# Fitting an antibody to a Shewanellaceae excisionase

This site on a Shewanellaceae excisionase poses a problem of mixed charge. Glutamates lie among lysine, arginine and hydrophobic side chains, so a binder must offer each a suitable partner without repelling its neighbors.

Target sequence: MNHKLMKASHWAKREFDQGSMPCAKTLRNWIKSGIVEGRFIDGKPYVFANERAGIDARVADGVKALLRA

Starting antibody Fv: VH: QVQLVQSGAEVKKPGASVKVSCRASGYVSIYDRISWVRQAPGQGLEWMGWIRLSRDMSDYSQKLQGRVTMTTDTSTNTVYMELRTLQSDDTAVYYCAREARGLGASENNFGLDVWGQGTTVTVSS VL: DVVMTQSPLSLPVTLGQPASISCRSSQSLVDVDGDTYLNWFQQGPGQSPRRLIYKASNRSSGVPDRFSGSGSGTDFTLKISRVEAEDVGVYYCMQSLQAPPTFGGGTKVEIK

Predicted structure:
């Protein structure tokens, strides 16, 4: 059963401090790579609303790897 | 080199359920998905859904929503696909297939690169 | 859902001759970053599918160079430059840009 979707930009505002928010290209790359589960609707990125950047170790590891790059 | 090995053939009556397993061996990323694709005799390929190998997140085709459940056992790198309320038109070969995900090789995130051997499910009265 | 249309449905070929399979999508398969989400699969008789081509034109590891993919947008072609006996089977295109992923109806290649 799928979870509700939310705009990737809104997800980023929920999960990150303003100075640390990933850019639109980073969010697209995270969705494409499965670091954050989501989909594209009419070319626009959406993230499953239950995704968390700082709580799930798997998402947290992906964020750490991208922040190092 | 990832390999996917599926459970054996099943014969079922209409109204029953079937649960097919797919075990991944070799290297898998925590981001990988396992998709299920079925093929009725003499027909093409039909996508059924995917599940993340490493956590409880899945997406099912709308046609099968309510009848299909996918689960994972991360301790054995195994996914399960259960199809309930079987009818004769559910007779098909059921394949699991891996979608490589993650930041890495350029071929990641582009389709189903490794397939299981298939599991024949026959539904007959 | 994105509709994938293959032609021909059946393609009898002579060994050593070229073969060409067409796939059309009801929507563009190119994302905002320019990646094309079109894949080709081969299914030999009694076998599982295997991926031949990803990103419309990239050969998967271990796929002979007689296979090539081309096209962009909505029109795609798989070519086999010189058909060999092992190339018989059914070929499928698949799009993975829009959920749900969808397959073409298949093209059966057989030696005449």
């Amino acid at each position: 059963m799928n979870h509700k979707l939310m705009k990737a930009s809104h997800w980023a505002k929920r999960e990150f401090d303003q100075g640390s928010m990933p850019c639109a290209k980073t969010l697209r790359n995270w969705i494409k790579s499965g670091i954050v589960e989501g989909r594209f609707i009419d070319g626009k990125p959406y993230v499953f609303a239950n995704e968390r950047a700082g709580i799930d170790a798997r998402v947290a590891d992906g964020v750490k790897a991208l922040l190092r790059a | 080199q990832v390999q996917l090995v599926q459970s054996g053939a099943e014969v079922k009556k209409p109204g029953a359920s079937v649960k097919v397993s797919c075990r991944a061996s070799g290297y898998v990323s925590i981001y990988d998905r396992i998709s299920w694709v079925r093929q009725a005799p003499g027909q093409g390929l039909e996508w059924m859904g995917w599940i993340r190998l490493s956590r409880d997140m899945s997406d099912y085709s709308q046609k099968l929503q309510g009848r299909v459940t996918m689960t994972t056992d991360t301790s054995t790198n195994t996914v399960y696909m259960e199809l309930r309320t079987l009818q004769s038109d559910d007779t098909a070969v059921y394949y699991c297939a891996r979608e490589a995900r993650g930041l890495g090789a350029s071929e990641n995130n582009f389709g189903l690169d490794v397939w299981g051997q298939g599991t024949t499910v026959t539904v007959s009265s | 859902d994105v509709v994938m249309t293959q032609s021909p449905l059946s393609l009898p070929v002579t060994l050593g001759q070229p073969a060409s399979i067409s796939c059309r999508s009801s929507q563009s398969l190119v994302d905002v970053d320019g990646d094309t989400y079109l894949n080709w699969f081969q299914q030999g008789p009694g076998q599982s599918p295997r991926r031949l081509i990803y990103k419309a034109s990239n050969r998967s590891s271990g796929v002979p160079d007689r296979f090539s993919g081309s096209g962009s947008g909505t029109d795609f072609t798989l070519k086999i430059s010189r058909v060999e006996a092992e190339d018989v089977g059914v070929y499928y295109c698949m799009q993975s840009l829009q959920a749900p992923p969808t397959f073409g109806g298949g093209t059966k290649v057989e030696i005449k």

Antibody residues are marked HC (heavy chain) or LC (light chain) and numbered sequentially along each chain; unmarked residues belong to the target. All structures and outcomes here come from computation, not experiment. Each variant is built on, and compared with, the best design so far, called the incumbent.

## HC W50D and HC G102S

HC Trp50 in CDR-H2 rests against Glu37, while HC Gly102 in CDR-H3 shares a backbone hydrogen bond with Ser33. What do aspartate and serine do here?

Prediction: The pair is expected to hurt. No reliable pose emerges, though repulsion between the new aspartate and Glu37 is plausible.

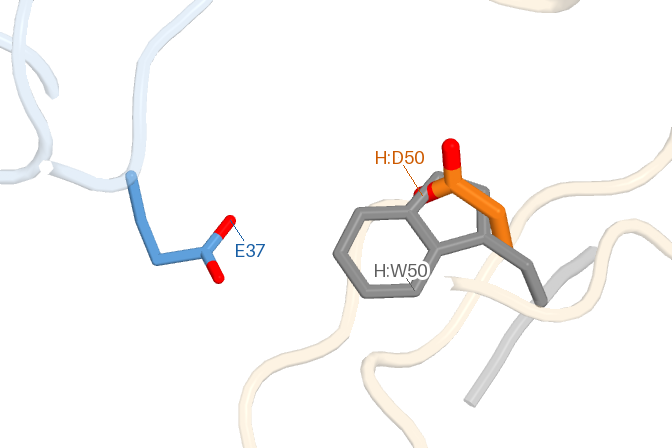
HC W50D beside Glu37, with the old side chain gray, the new one orange and the target blue. These views use one predicted model apiece and draw its polar contacts as dashes; the text goes by what most predictions agree on, which may be fewer bonds.

## HC R101K and HC G102F

In CDR-H3, HC Arg101 forms a salt bridge with Glu37, touches Ser33 and hydrogen-bonds to the Ile31 backbone. How does lysine fare, with phenylalanine replacing HC Gly102 beside Ser33?

Prediction: The calculation disfavors this variant. Its placement is uncertain; lysine's shorter reach or phenylalanine's bulk could be responsible.

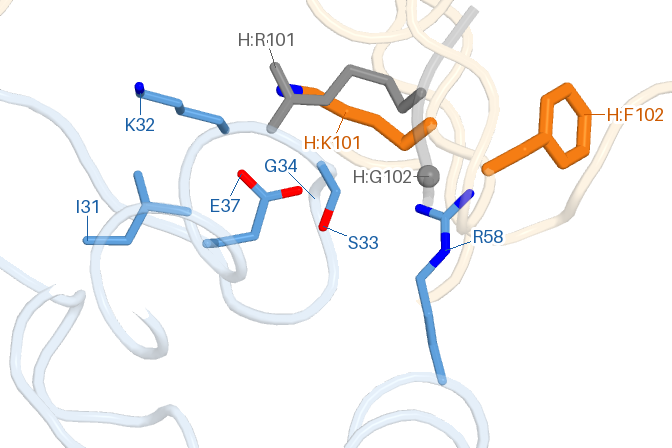
HC R101K and HC G102F with Ile31, Ser33 and Glu37.

## HC R33Y and HC S54A

HC Arg33 in CDR-H1 also pairs with Glu37, whereas HC Ser54 in CDR-H2 has no steady partner. What follows from tyrosine and alanine?

Prediction: Affinity is expected to fall. No dependable contacts can be assigned, but removing a positive charge from Glu37 is a likely cost.

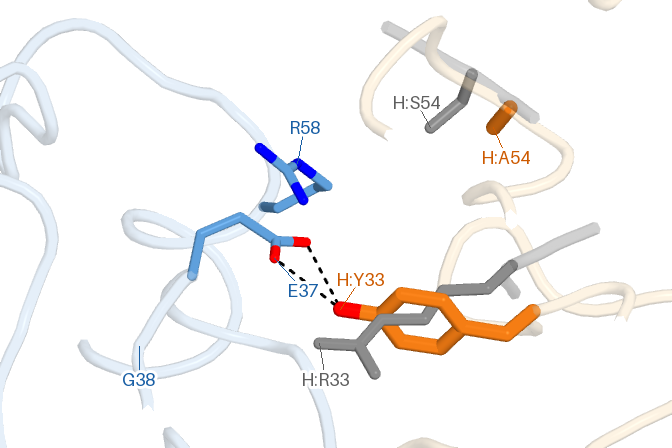
HC R33Y and HC S54A with Glu37, Gly38 and Arg58.

## HC D59K and HC L103W

HC Asp59 in CDR-H2 forms a salt bridge with Arg39, and HC Leu103 in CDR-H3 leans on Ile35. How do a reversed charge and a large ring compare?

Prediction: They are inferior by the score. The complex cannot be modelled confidently; lysine may repel Arg39, and tryptophan may crowd Ile35.

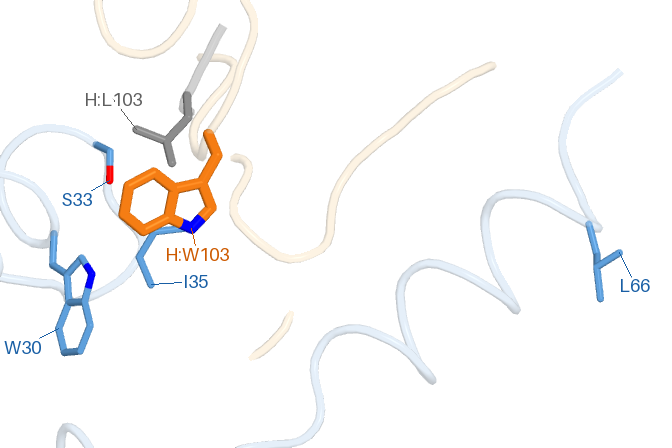
HC L103W with Trp30, Ser33, Ile35 and Leu66.

## HC R101F and LC A99L

HC Arg101 engages Ile31, Ser33 and Glu37, while LC Ala99 in CDR-L3 touches Arg39. What if both become large hydrophobic residues?

Prediction: This variant is disfavored by the calculation. No trustworthy pose is available, although phenylalanine cannot supply arginine's salt bridge.

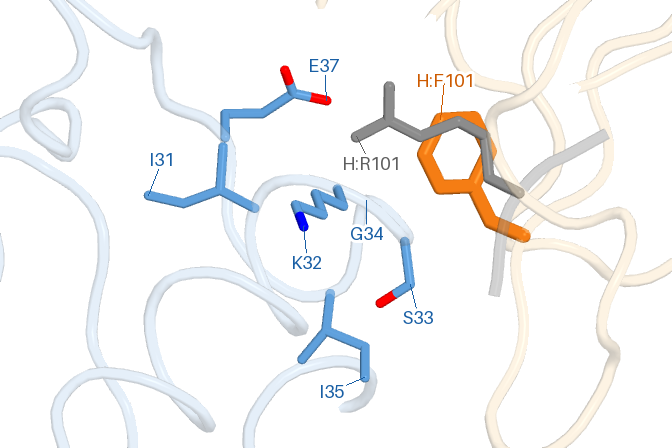
HC R101F with Ile31, Ser33 and Glu37.

## HC I30D and LC A99V

HC Ile30 in CDR-H1 lies against Arg58, as LC Ala99 does against Arg39. What do aspartate and valine bring?

Prediction: Together they are expected to enhance affinity, and both carry forward. LC Val99 keeps the Arg39 contact, while HC Asp30 only grazes Arg58. HC Tyr31 gains a hydrogen bond to Asp61, and HC Phe110 meets Lys32. Charge attraction and fuller packing may both contribute.

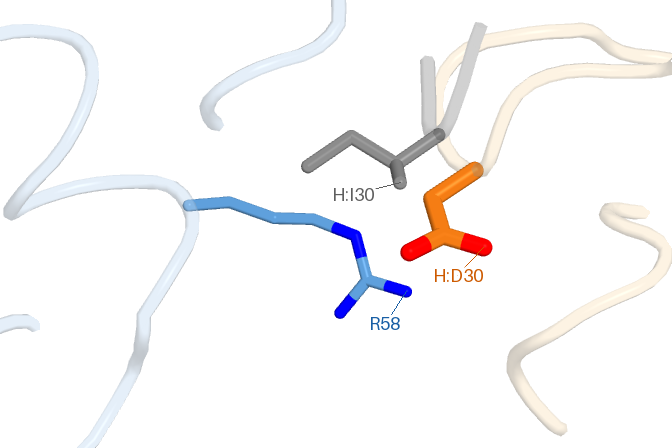
HC I30D beside Arg58.

## HC S54T and HC R55N

In CDR-H2, HC Ser54 lacks a steady contact. HC Arg55 bridges to Glu51 and Asp56 but also touches the like-charged Arg58. How do threonine and asparagine fare?

Prediction: The variant is inferior by the score. HC Thr54 finds no partner, and HC Asn55 merely brushes Arg58. The lost salt bridges probably outweigh any relief from repulsion.

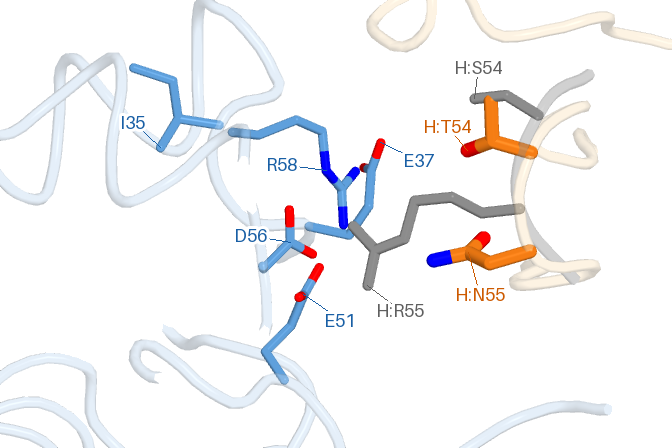
HC R55N and HC S54T with Glu51, Asp56 and Arg58.

## HC L103P and LC S60D

HC Leu103 contacts Ile35, while LC Ser60 in CDR-L2 makes no lasting target contact. What happens with proline and aspartate?

Prediction: The calculation favors this variant, which becomes the incumbent. HC Pro103 lightly touches Ser33 and Ile35, LC Asp60 has no steady partner, and framework HC Gln65 gains a hydrogen bond to Asn2. Proline may stiffen the loop, but the changed residues' contacts do not explain the gain.

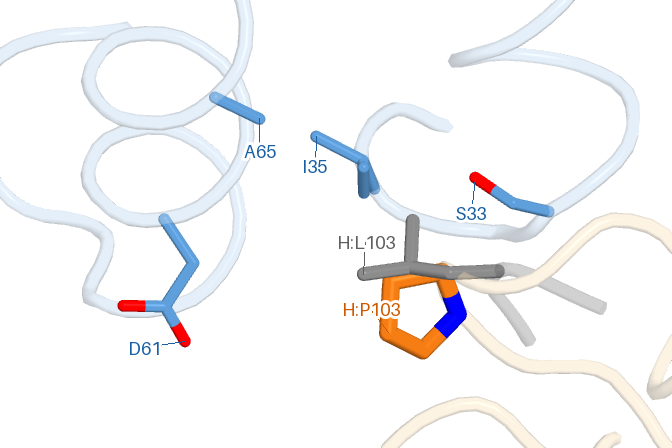
HC L103P with Ser33, Ile35, Asp61 and Ala65.

## HC S58L and LC L97E

HC Ser58 in CDR-H2 skims Met1 and His3, and LC Leu97 in CDR-L3 skims Phe40. What comes of leucine and glutamate?

Prediction: They are expected to hurt badly. HC Leu58 settles against Met1, but LC Glu97 leaves Phe40. HC Asp59 loses contact with Phe48, and HC Gln65 loses its bond to Asn2. Either leucine's bulk or a charge near Phe40 might unsettle this region.

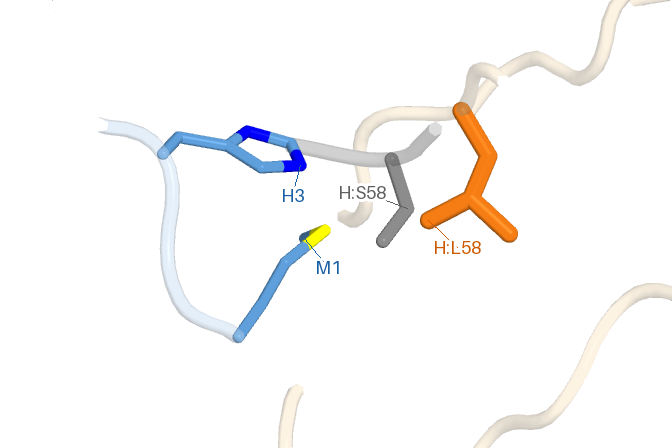
HC S58L with Met1 and His3.

## HC G104P and LC L97I

HC Gly104 in CDR-H3 has no regular partner, and LC Leu97 just reaches Phe40. How do proline and isoleucine compare?

Prediction: The score is essentially unchanged, so the incumbent stays. Both new residues behave much like the old. Nearby, HC Pro103 and HC Ala105 gain packing while HC Arg101 and HC Asn108 lose it, perhaps an even trade.

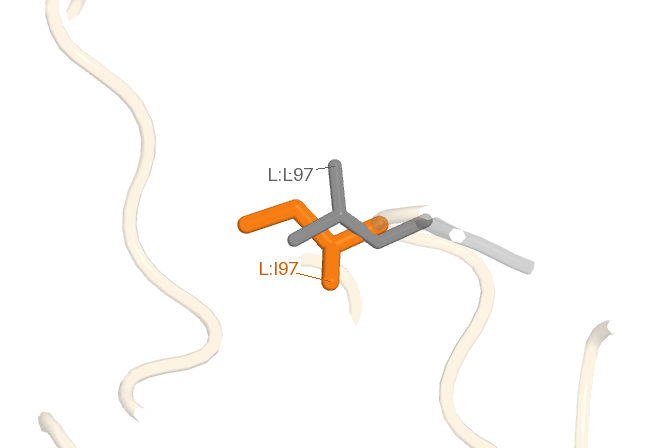
LC L97I, with no target residue close enough to draw.

## HC D30E and HC N108E

In the incumbent, HC Asp30 now forms a salt bridge with Arg58, and HC Asn108 in CDR-H3 rests on Ser33. What if both become glutamate?

Prediction: The changes are expected to reduce affinity. Neither glutamate holds a target contact, which suggests that side-chain length matters alongside charge.

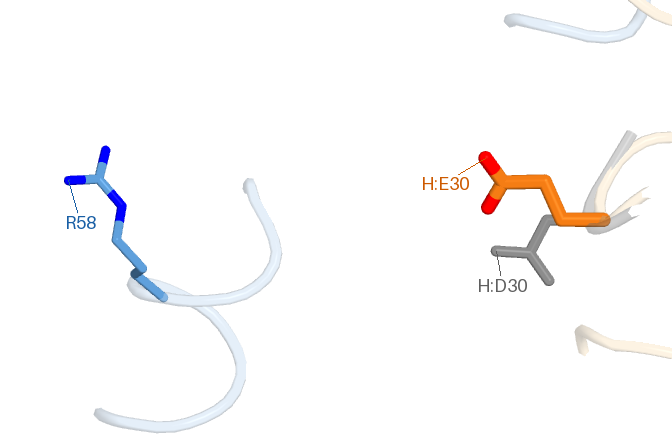
HC D30E beside Arg58.

## HC Y31W and HC P103L

HC Tyr31 in CDR-H1 covers Gly34, Ile35 and Arg58, while HC Pro103 grazes Ser33 and Ile35. What do a larger ring and a return to leucine do?

Prediction: The calculation strongly disfavors them. HC Trp31 keeps Ile35 and Arg58 but loses Gly34, HC Leu103 scarcely reaches Ile35, and HC Arg55 parts from Asp56. The ring may fit poorly, or the loop may miss proline's rigidity.

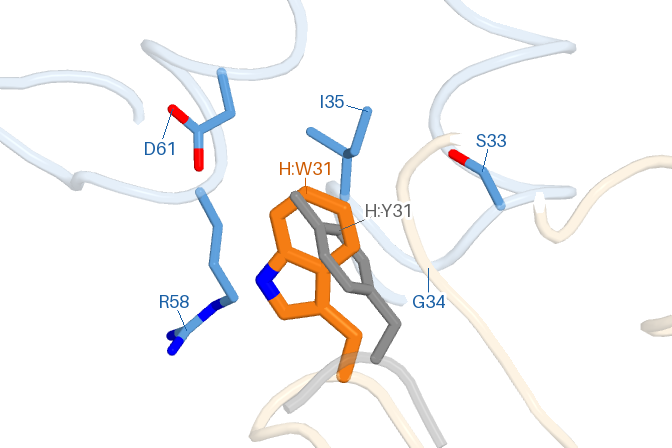
HC Y31W with Gly34, Ile35 and Arg58.

## HC S58H and HC G104P

HC Ser58 makes glancing contact with Met1 and His3, and HC Gly104 has no steady partner. What results from histidine and proline?

Prediction: This variant is superior by the score and becomes the incumbent. HC His58 hydrogen-bonds to the Met1 backbone and rests against His3, while HC Asp59 and HC Gln65 gain hydrogen bonds to Asn2. HC Pro104 stays free of the target. Histidine's polar ring plausibly suits this patch, though neither change is tested alone.

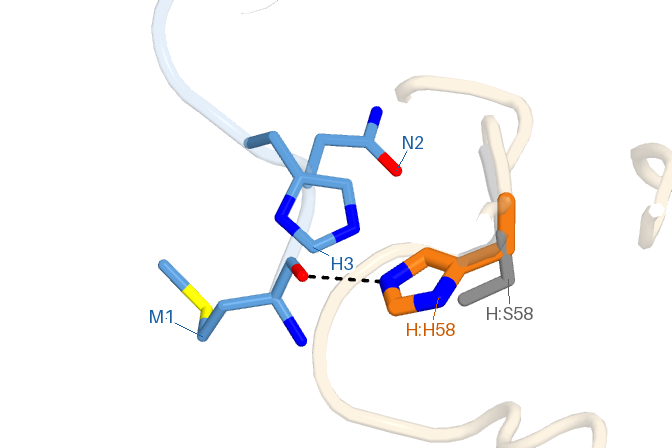
HC S58H with Met1, Asn2 and His3.

## HC D56G and HC P103F

HC Asp56 in CDR-H2 brushes His3, and HC Pro103 now sits against Ser33. How do glycine and phenylalanine fare?

Prediction: The combination is expected to hurt. HC Phe103 reaches Ser33, Ile35 and Ala65, but HC Gly102 loses its backbone bond to Ser33, and HC Gly56 has no steady contact. The added packing may come at the expense of loop geometry.

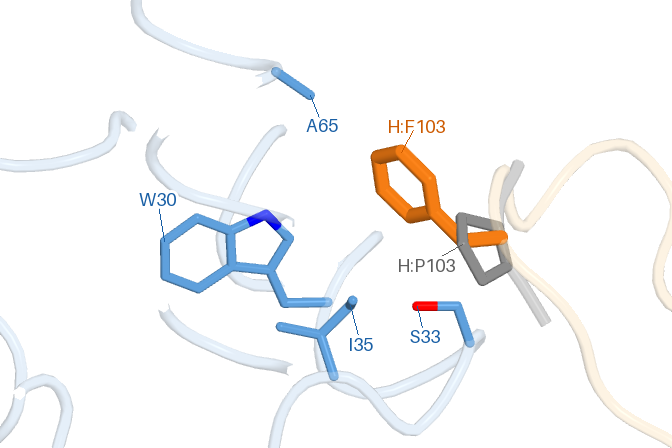
HC P103F with Trp30, Ser33, Ile35 and Ala65.

## HC H58L and HC R101N

HC His58 engages Met1 and His3, while HC Arg101 pairs with Glu37. What happens with leucine and asparagine?

Prediction: The variant is far inferior by the score. HC Leu58 touches Met1 without a hydrogen bond, and HC Asn101 meets Ser33 instead of Glu37. Both lost polar interactions probably matter.

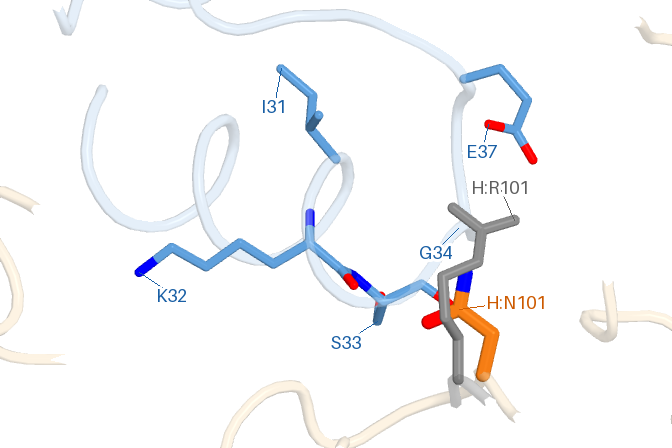
HC R101N with Ser33 and Glu37.

## The resulting design

The best design carries HC I30D, S58H, L103P and G104P, with LC S60D and A99V. It is far superior to the start by the score, and its interface is predicted with moderate confidence.

Final sequence: VH: QVQLVQSGAEVKKPGASVKVSCRASGYVSDYDRISWVRQAPGQGLEWMGWIRLSRDMHDYSQKLQGRVTMTTDTSTNTVYMELRTLQSDDTAVYYCAREARGPPASENNFGLDVWGQGTTVTVSS VL: DVVMTQSPLSLPVTLGQPASISCRSSQSLVDVDGDTYLNWFQQGPGQSPRRLIYKASNRDSGVPDRFSGSGSGTDFTLKISRVEAEDVGVYYCMQSLQVPPTFGGGTKVEIK

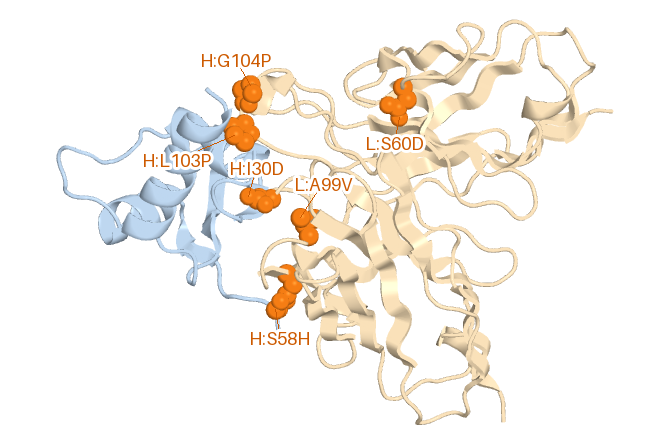
The final complex, with the target pale blue, the antibody pale orange and changed side chains as orange spheres.

## What this target wants

The predictions favor matched charges. HC Arg33, Arg52 and Arg101 surround the target's Glu37, with HC Trp50 and HC Met57 packed alongside. HC Arg55 pairs with Glu51, and HC Asp59 with Arg39. LC Asp31, Asp33 and Asp35 gather at the target's Lys32, with LC Asp33 also reaching Arg28.

Around this core, the calculation favors tyrosine at HC 31 against Gly34 and Ile35, and hydrogen-bonding side chains at HC 58, 59 and 65 for the target's N-terminus. It also favors glycine at HC 102 followed by prolines, a short acid at HC 30 and a modest hydrophobic side chain at LC 99. Because changes come in pairs, these individual preferences remain inferences.

The disfavored variants suggest what to avoid: removing or reversing salt-bridging charges, adding an acid beside Glu37, placing leucine at HC 58, and putting larger aromatic side chains at HC 31, 102 or 103.